# Interface edits in a minibinder against a putative ascorbate peroxidase

The target was putative L-ascorbate peroxidase 6 (chloroplastic/mitochondrial) from Mesangiospermae, possibly a single domain of it: MSSSAVCPASDPAQLKSAKEDIRGILKTTFCHPILVRLGWHDAGTYDKNIAEWPQCGGANGSLRFEIELKHAANAGLVNALKLLQPIKDKYSGVTYADLFQLASATAIEEAGGPKIPMKYGRVDVSGPEQCPPEGKLPGKTAG

The starting design was a 72-residue minibinder: QEFDFEDFEGELSEKIFRLAARAINKFIKKGFSEDEVFEKAVSMVSKRQKNYNAEVEEMIRYIVRLILEAYR

Structure prediction before any mutation:
Amino acid sequence: MSSSAVCPASDPAQLKSAKEDIRGILKTTFCHPILVRLGWHDAGTYDKNIAEWPQCGGANGSLRFEIELKHAANAGLVNALKLLQPIKDKYSGVTYADLFQLASATAIEEAGGPKIPMKYGRVDVSGPEQCPPEGKLPGKTAG
Amino acid sequence: QEFDFEDFEGELSEKIFRLAARAINKFIKKGFSEDEVFEKAVSMVSKRQKNYNAEVEEMIRYIVRLILEAYR
């Protein structure tokens, strides 16, 4: 089994199927804000002053790791991950990075919000050593 | 004052989220700037609240910002 291989980009067919499973969760569980917050916090660590990936942070699935989930700003986000993990397991061809953004966009759309013109193709970091340090999120968790 | 994460699992937060999402969609379709959409959505959702106070205002602003950040 590969433990350190670069994850391939998400499979478009599996992205469509994962979206429908996310819609299923949203119909039975009000988790819209936590799914949107999960996506925002994975992406929000981006540091434009760092040129090299994955040191630059951003939407790269690092928020799946316990070390990052335990950052104070990420309190409670483990519950969003728990909701999505069965979908990730079912659709192994969708990266965590893309799944988090897909779930956020789907939650907004399901609630009657705008359809987000989101591009996919994010790849995951390979391990917790690639998580950004605490404090990379802009300001407080709310704006 | 930071929001407790558990506050987003209540009936009030669900109503606010859905109202905010619909308000943002409405104002984006009308072509307002991001700053204008923010203020207009906050205003529209705030007017719908029966028990308006500082904590509800903060929740509304947070939720509207949260949705707009995902739109970017």

The site comprised a target helix bearing His32, Pro33, Ile34, Val36, Arg37 and Trp40, the preceding loop with Phe30 and Cys31, and a helix bearing Ile108 and Ala111 that led into the loop around Pro114. The binder met this surface with its helices 1, 2 and 4.

All complexes were modeled, and every binding outcome is a prediction rather than a measurement. Each variant was compared with the parent sequence, meaning the best design up to that point.

## The Phe30 loop and its neighbors

Glu14Phe replaced a glutamate in binder helix 2 that rested against target Phe30. The variant was level with the parent sequence by the score and was not kept. The new ring reached target His32 as well as Phe30, but binder Arg18 lost its salt bridge to target Glu110, so gains and losses may have canceled.

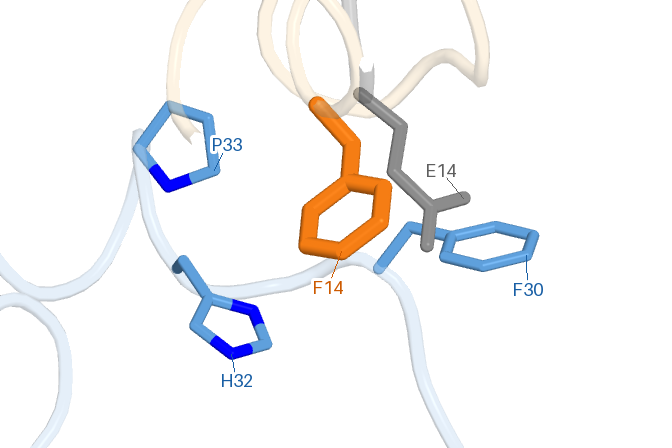
Glu14Phe beside target Phe30, His32 and Pro33, with the old side chain gray, the new one orange and target residues blue. Throughout, dashed lines are the polar contacts of just the one model drawn; the description keeps to bonds found in a majority of the models.

Glu14Asp shortened the same Phe30-contacting side chain by one carbon. This variant outperformed the parent sequence in silico and took its place. Asp14 lay against target Phe30 and His32 and hydrogen-bonded to the backbone of Cys31 and His32 and to the His32 side chain. Binder Glu9 also gained contact with target Ile34 and a hydrogen bond to Asn79. Backbone NH groups at the start of a helix often lack partners, and supplying an acceptor there probably accounted for the improvement.

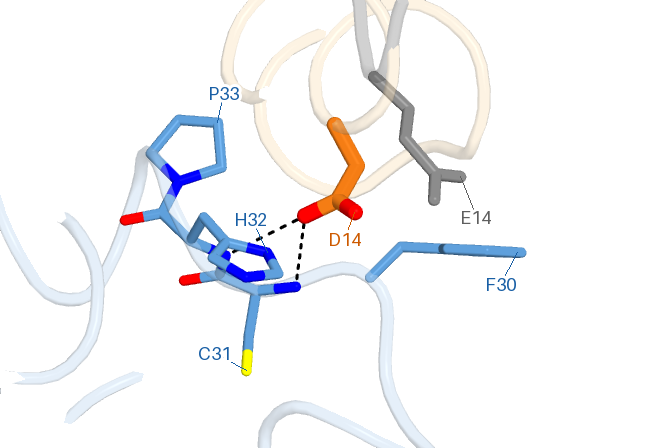
Glu14Asp with target Phe30, Cys31, His32 and Pro33.

Glu9Leu + Asp14Gln changed both the glutamate bonded to target Asn79 and the aspartate bonded to Cys31 and His32. The pair was inferior by the score and was dropped. Leu9 only grazed target Phe30, and Gln14 touched that ring without making the aspartate's hydrogen bonds. The lost polar contacts were a likely cause, although this variant did not separate the two edits.

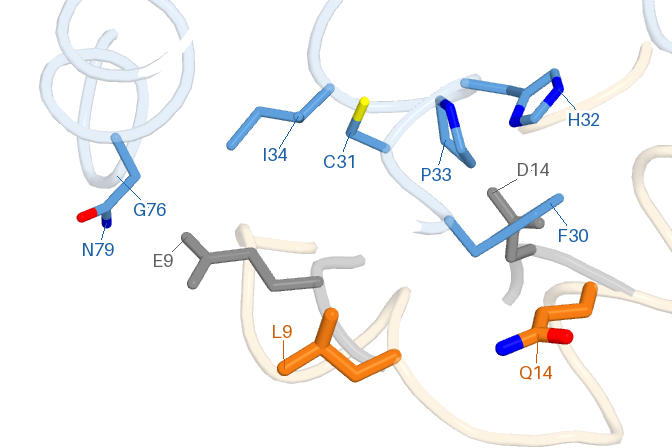
Glu9Leu + Asp14Gln with target Phe30 through Ile34, Gly76 and Asn79.

Glu11Asp shortened a helix 2 residue that leaned on target Phe30. It underperformed in silico by a wide margin and was discarded. Asp11 had no lasting contact with the target, and binder Glu9 came away from target Ile34 and Asn79. Because the charge was unchanged, the reach of glutamate appeared to matter.

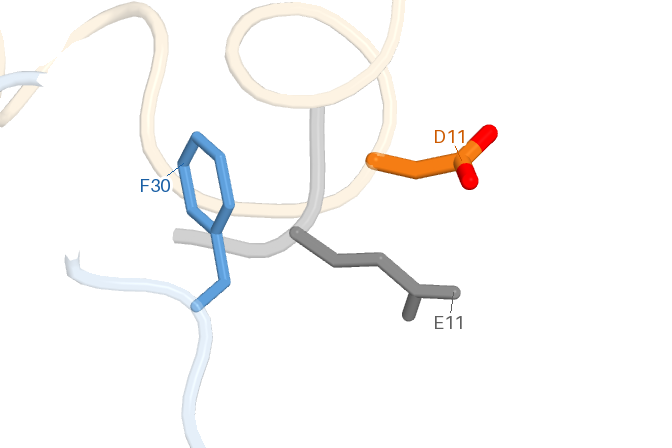
Glu11Asp beside target Phe30.

## The Pro33–Trp40 helix and the adjoining loop

Leu66Met altered a residue in binder helix 4 that sat against target Val36, Arg37 and Trp40. Superior by the score, the variant became the parent sequence. Met66 kept those contacts and added target Pro33. Its flexible, unbranched side chain probably followed the helix surface better than that of leucine.

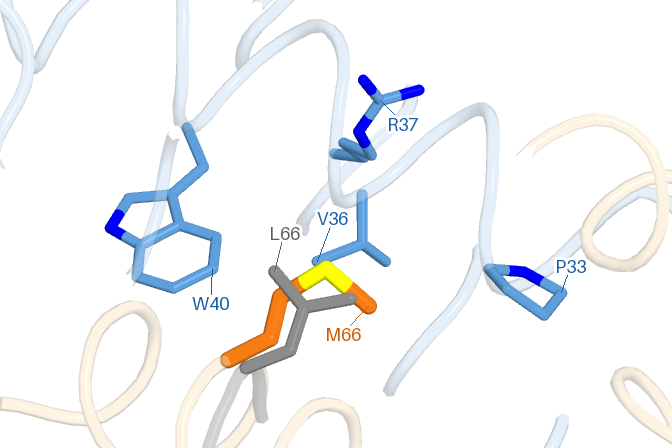
Leu66Met with target Pro33, Val36, Arg37 and Trp40.

Gly10Leu added a side chain in the loop between binder helices 1 and 2, where glycine only brushed target Phe30. The result was far inferior by the score, and glycine stayed. Leu10 engaged Phe30 no better, while binder Phe5 lost target Arg37 and binder Phe8 lost both Pro33 and Arg37. Glycine permits backbone angles that other residues disfavor, and the loop may have needed them to position helix 1.

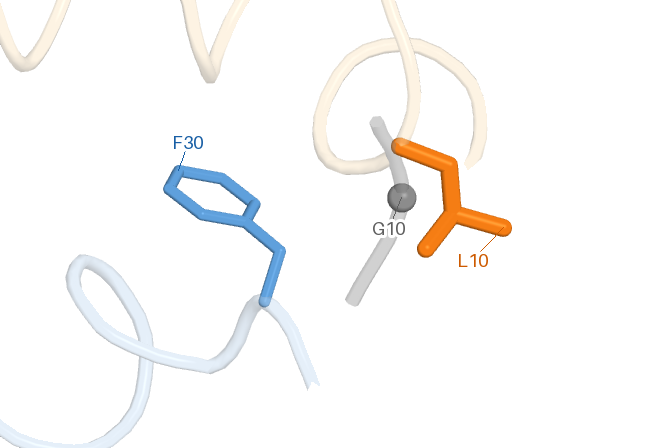
Gly10Leu next to target Phe30.

Phe8Leu + Ala70Ile replaced a ring lying on target Pro33 and Arg37 and an alanine that scarcely reached Ser104, Ile108 and Ile116. The variant outperformed the parent sequence in silico, and both edits were carried forward. Leu8 retained Pro33, while Ile70 nestled among target Val36, Trp40, Ile108 and Ile116. Hydrogen bonds also formed from binder Tyr62 to target Arg37 and from binder Glu69 to target Trp40. Filling the hydrophobic hollow at position 70 was a plausible explanation, but neither edit was tested alone.

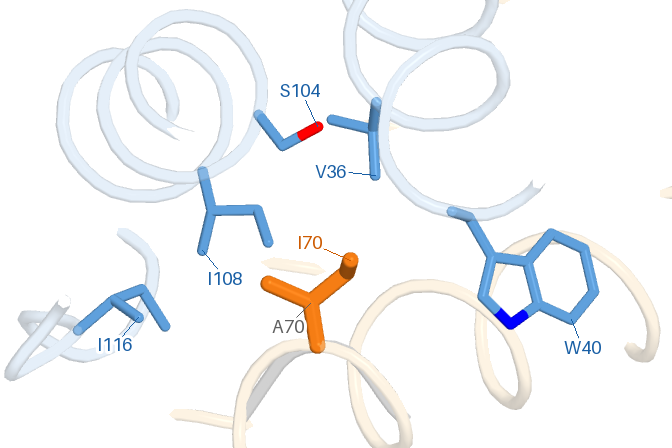
Ala70Ile with target Val36, Trp40, Ser104, Ile108 and Ile116.

## Polar contacts at His32, Arg37, Asn79 and Lys140

Asp14Glu + Arg18Met lengthened the acid bonded to target Cys31 and His32 and replaced an arginine touching His32 and Ala111. The variant performed about as well as the parent sequence in silico and was not adopted. Both new residues reproduced the old contacts, although binder Glu69 lost its hydrogen bond to target Trp40. Glu14 now made the bonds it had lacked in the starting design, suggesting that the bonds mattered more than side-chain length itself.

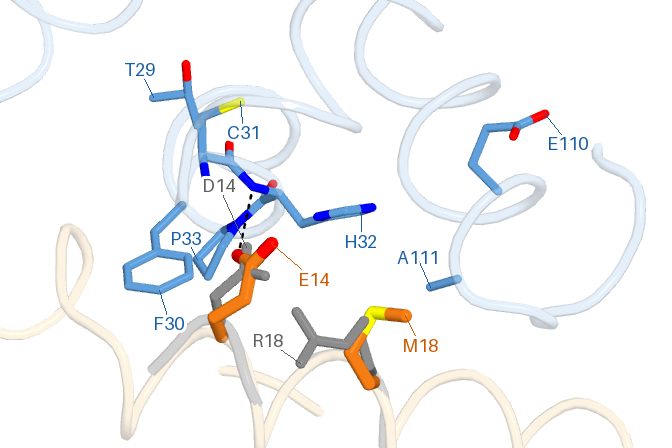
Asp14Glu + Arg18Met with target Thr29 through Pro33, Glu110 and Ala111.

Glu58Asp + Tyr62Lys changed two helix 4 residues. Glu58 had no persistent target contact, whereas Tyr62 hydrogen-bonded to target Arg37 and lay against Arg37, Trp40 and Lys140. The pair underperformed in silico and was set aside. Asp58 remained out of contact, and Lys62 only skimmed Lys140. Losing the tyrosine and placing a positive charge near basic target residues probably both hurt, though an effect of Asp58 could not be excluded.

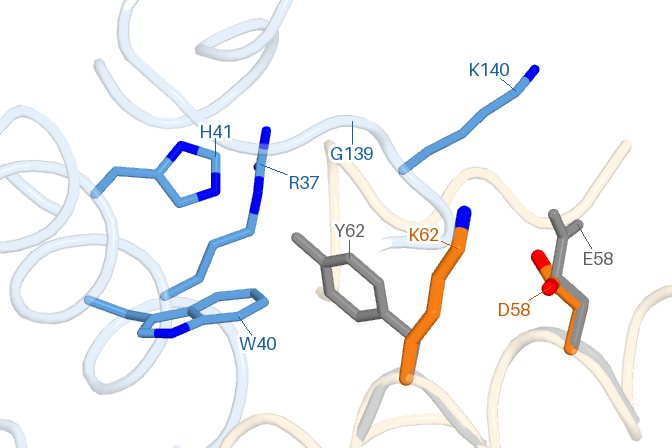
Glu58Asp + Tyr62Lys with target Arg37, Trp40, His41, Gly139 and Lys140.

Glu9Leu, this time alone, replaced the glutamate that touched target Ile34 and hydrogen-bonded to Asn79. Little changed by the score, so Glu9 remained. Leu9 contacted target Cys31, Ile34 and Asn79, and new backbone hydrogen bonds joined binder Leu8 to target Ile34 and binder Gly10 to target Phe30. These may have offset the lost side-chain bond. The result also pointed to Gln14 as the liability in Glu9Leu + Asp14Gln, although the parent sequence had since changed.

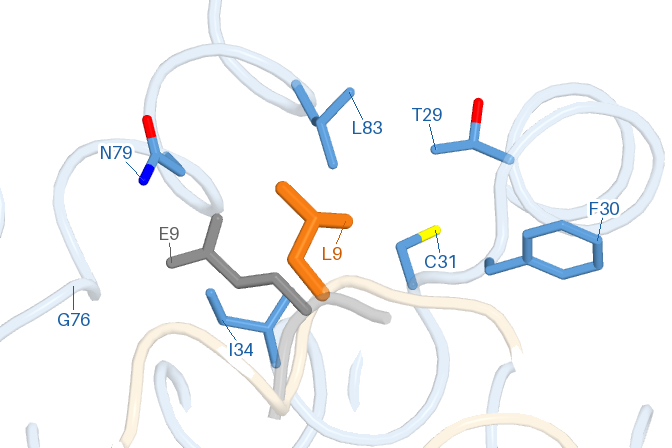
Glu9Leu near target Phe30, Cys31, Ile34 and Asn79.

Glu2Gly + Phe5Pro replaced a glutamate salt-bridged to target Lys140 and a ring touching Arg37, Ala73 and Lys140. The variant roughly matched the parent sequence in silico and was not retained. Gly2 made no stable contact and Pro5 kept only Arg37, while binder Glu6 picked up target Ala75. The binder's N-terminal contacts with Lys140 therefore seemed dispensable or easily compensated.

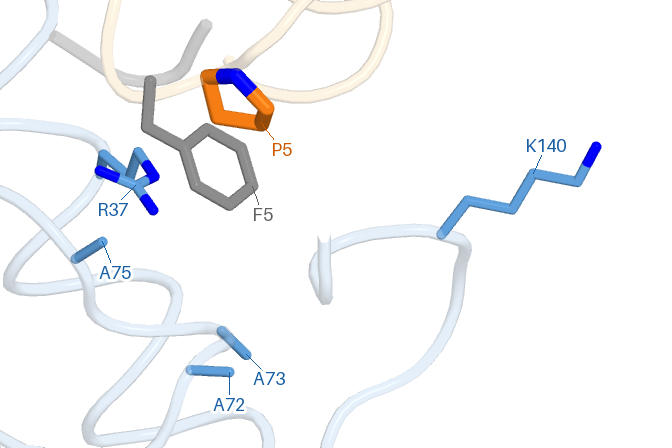
Phe5Pro with target Arg37, Ala72, Ala73, Ala75 and Lys140.

## The surface from Phe30 to Trp40

Gly10Arg + Met66Val changed the loop glycine at the fringe of target Phe30 and the methionine spanning Pro33, Val36, Arg37 and Trp40. This combination was markedly inferior by the score and was rejected. Arg10 found no lasting partner, Val66 reached only Trp40, and binder helix 1 lost contacts with target Pro33, Ile34 and Arg37. Either edit could have been responsible: valine is short for this surface, and the helix 1 losses resembled those with Gly10Leu.

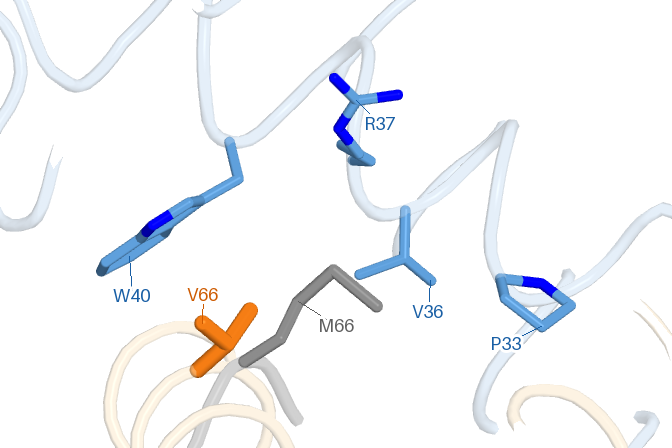
Met66Val with target Pro33, Val36, Arg37 and Trp40.

Glu9Leu + Arg18Lys replaced the glutamate beside target Ile34 and Asn79 and the arginine beside His32 and Ala111. Neither superior nor inferior by the score, it left the parent sequence in place. Leu9 made the same contacts as it had alone, with the same backbone hydrogen bonds nearby, and Lys18 kept only Ala111. Contact between binder position 18 and target His32 apparently contributed little.

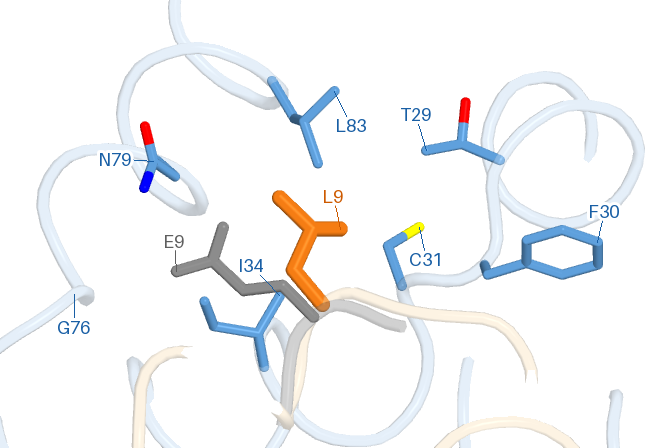
Glu9Leu with target Cys31, Ile34, Gly76, Asn79 and Leu83.

Asp14Asn substituted a neutral amide for the acid bonded to target Cys31 and His32. The outcome in silico was essentially a tie, and Asp14 was kept. Asn14 preserved the aspartate's contacts, although hydrogen bonds from binder Asn25 to target Gly112 and from binder Glu69 to target Trp40 disappeared. Position 14 thus appeared to depend on hydrogen bonding more than on negative charge.

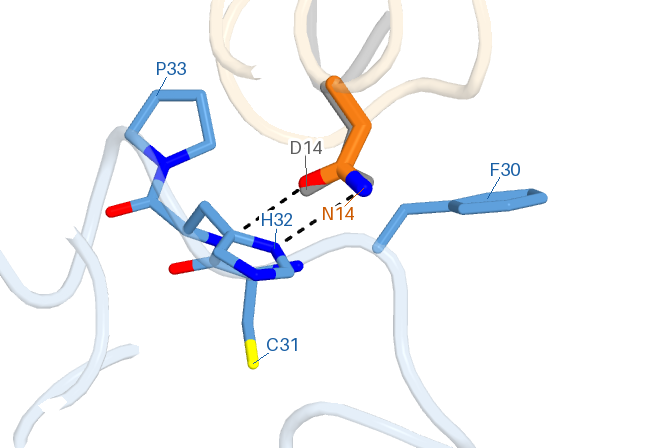
Asp14Asn with target Phe30, Cys31, His32 and Pro33.

Glu11Tyr put an aromatic ring in place of the glutamate resting on target Phe30. It underperformed the parent sequence in silico and was not carried forward. Tyr11 did not settle on the target, binder Glu9 lost target Asn79, and binder Phe5 lost target Arg37. As with Glu11Asp, the effects extended to helix 1, suggesting that Glu11 helped to seat that segment.

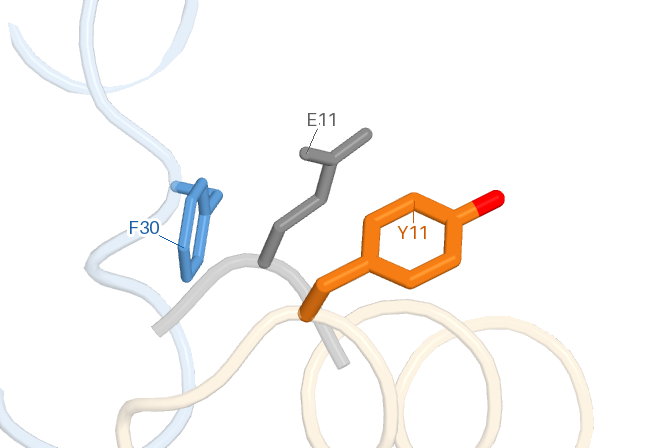
Glu11Tyr beside target Phe30.

Leu8Trp + Glu69Trp enlarged a leucine touching target Pro33 and a glutamate hydrogen-bonded to Trp40. By the score the variant was far inferior, and neither edit was kept. Trp8 made only glancing contact with target Pro33 and Ile34, while Trp69 touched Trp40 and Ala43 without the hydrogen bond. Binder Tyr62 switched its bond from target Arg37 to His41, and binder Arg18 left target His32 and Ala111. The added bulk may have disturbed the fit, but the share of each edit was unresolved.

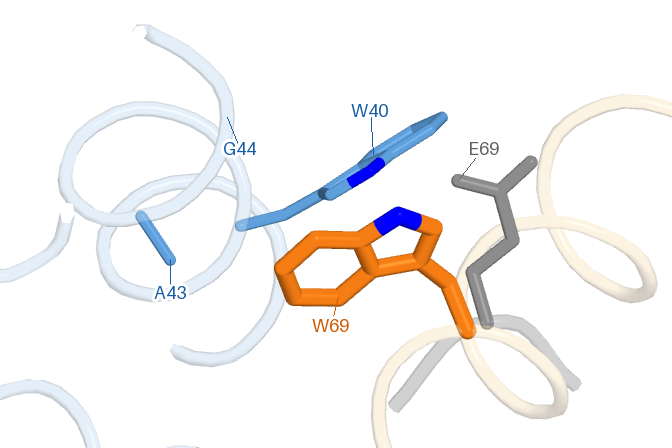
Glu69Trp with target Trp40, Ala43 and Gly44.

## The patch between Val36 and Ala111

Phe17Ile replaced a helix 2 ring that contacted target His32, Pro33 and Val36 on one helix and Ala107, Ile108 and Ala111 on the other. The variant underperformed heavily in silico and was discarded. Ile17 retained only Ile108 and Ala111, and the binder adopted a different placement on the target. The ring probably fixed the binder's position by bridging both helices.

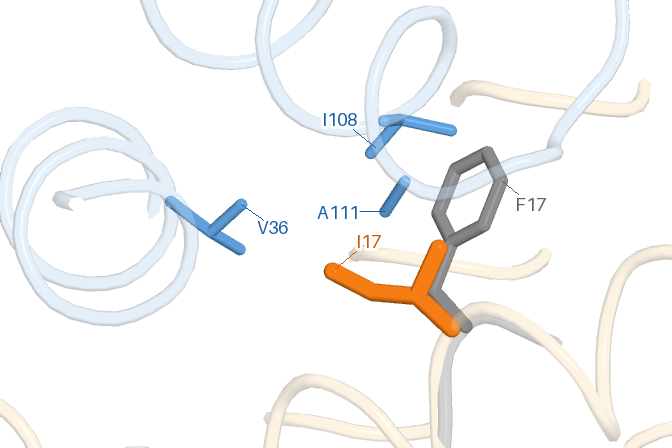
Phe17Ile with target Val36, Ile108 and Ala111, the earlier binder superimposed on the new placement.

## The interface as a whole

The best design carried Phe8Leu + Glu14Asp + Leu66Met + Ala70Ile. It was far superior to the starting design by the score, and its interface was predicted with confidence.

Its sequence was: QEFDFEDLEGELSDKIFRLAARAINKFIKKGFSEDEVFEKAVSMVSKRQKNYNAEVEEMIRYIVRMILEIYR

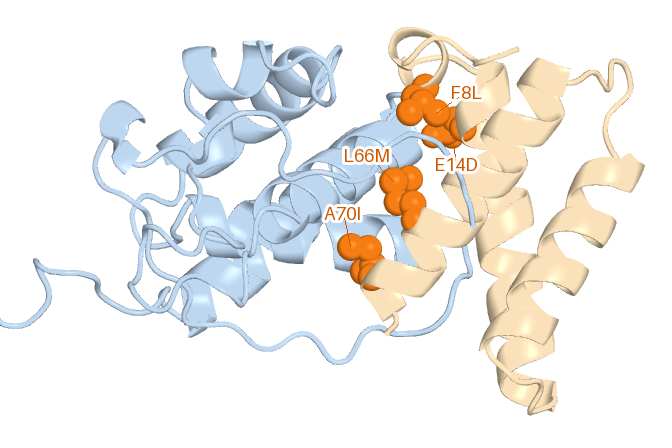
The final complex, with the target pale blue, the binder pale orange and side chains that differ from the start as orange spheres.

The predictions favor a binder with a hydrophobic center: phenylalanine at 17 bridging the two target helices, methionine at 66 along target Pro33 to Trp40, and isoleucine at 70 among target Val36, Trp40, Ile108 and Ile116, the last supported only together with leucine at 8. Binder Ile24, Asn25, Ile28 and Tyr71 covered the target's Pro114 loop but were never varied.

Around that center, the predictions favor a side chain at binder position 14 that hydrogen-bonds to target Cys31 and His32. Aspartate did so, as did asparagine and, in a later background alongside Met18, glutamate. They also favor keeping binder Gly10 and Glu11 and, on the evidence of paired edits, Tyr62 against target Arg37. Binder positions 2, 5, 9 and 18 accepted some substitutions with little change in predicted binding.

The edits to avoid are isoleucine at 17, a large residue at 10, and aspartate or tyrosine at 11. Glutamine at 14, lysine at 62, valine at 66 and tryptophans at 8 and 69 also appeared unfavorable for predicted binding, although each was seen only in combination with another edit.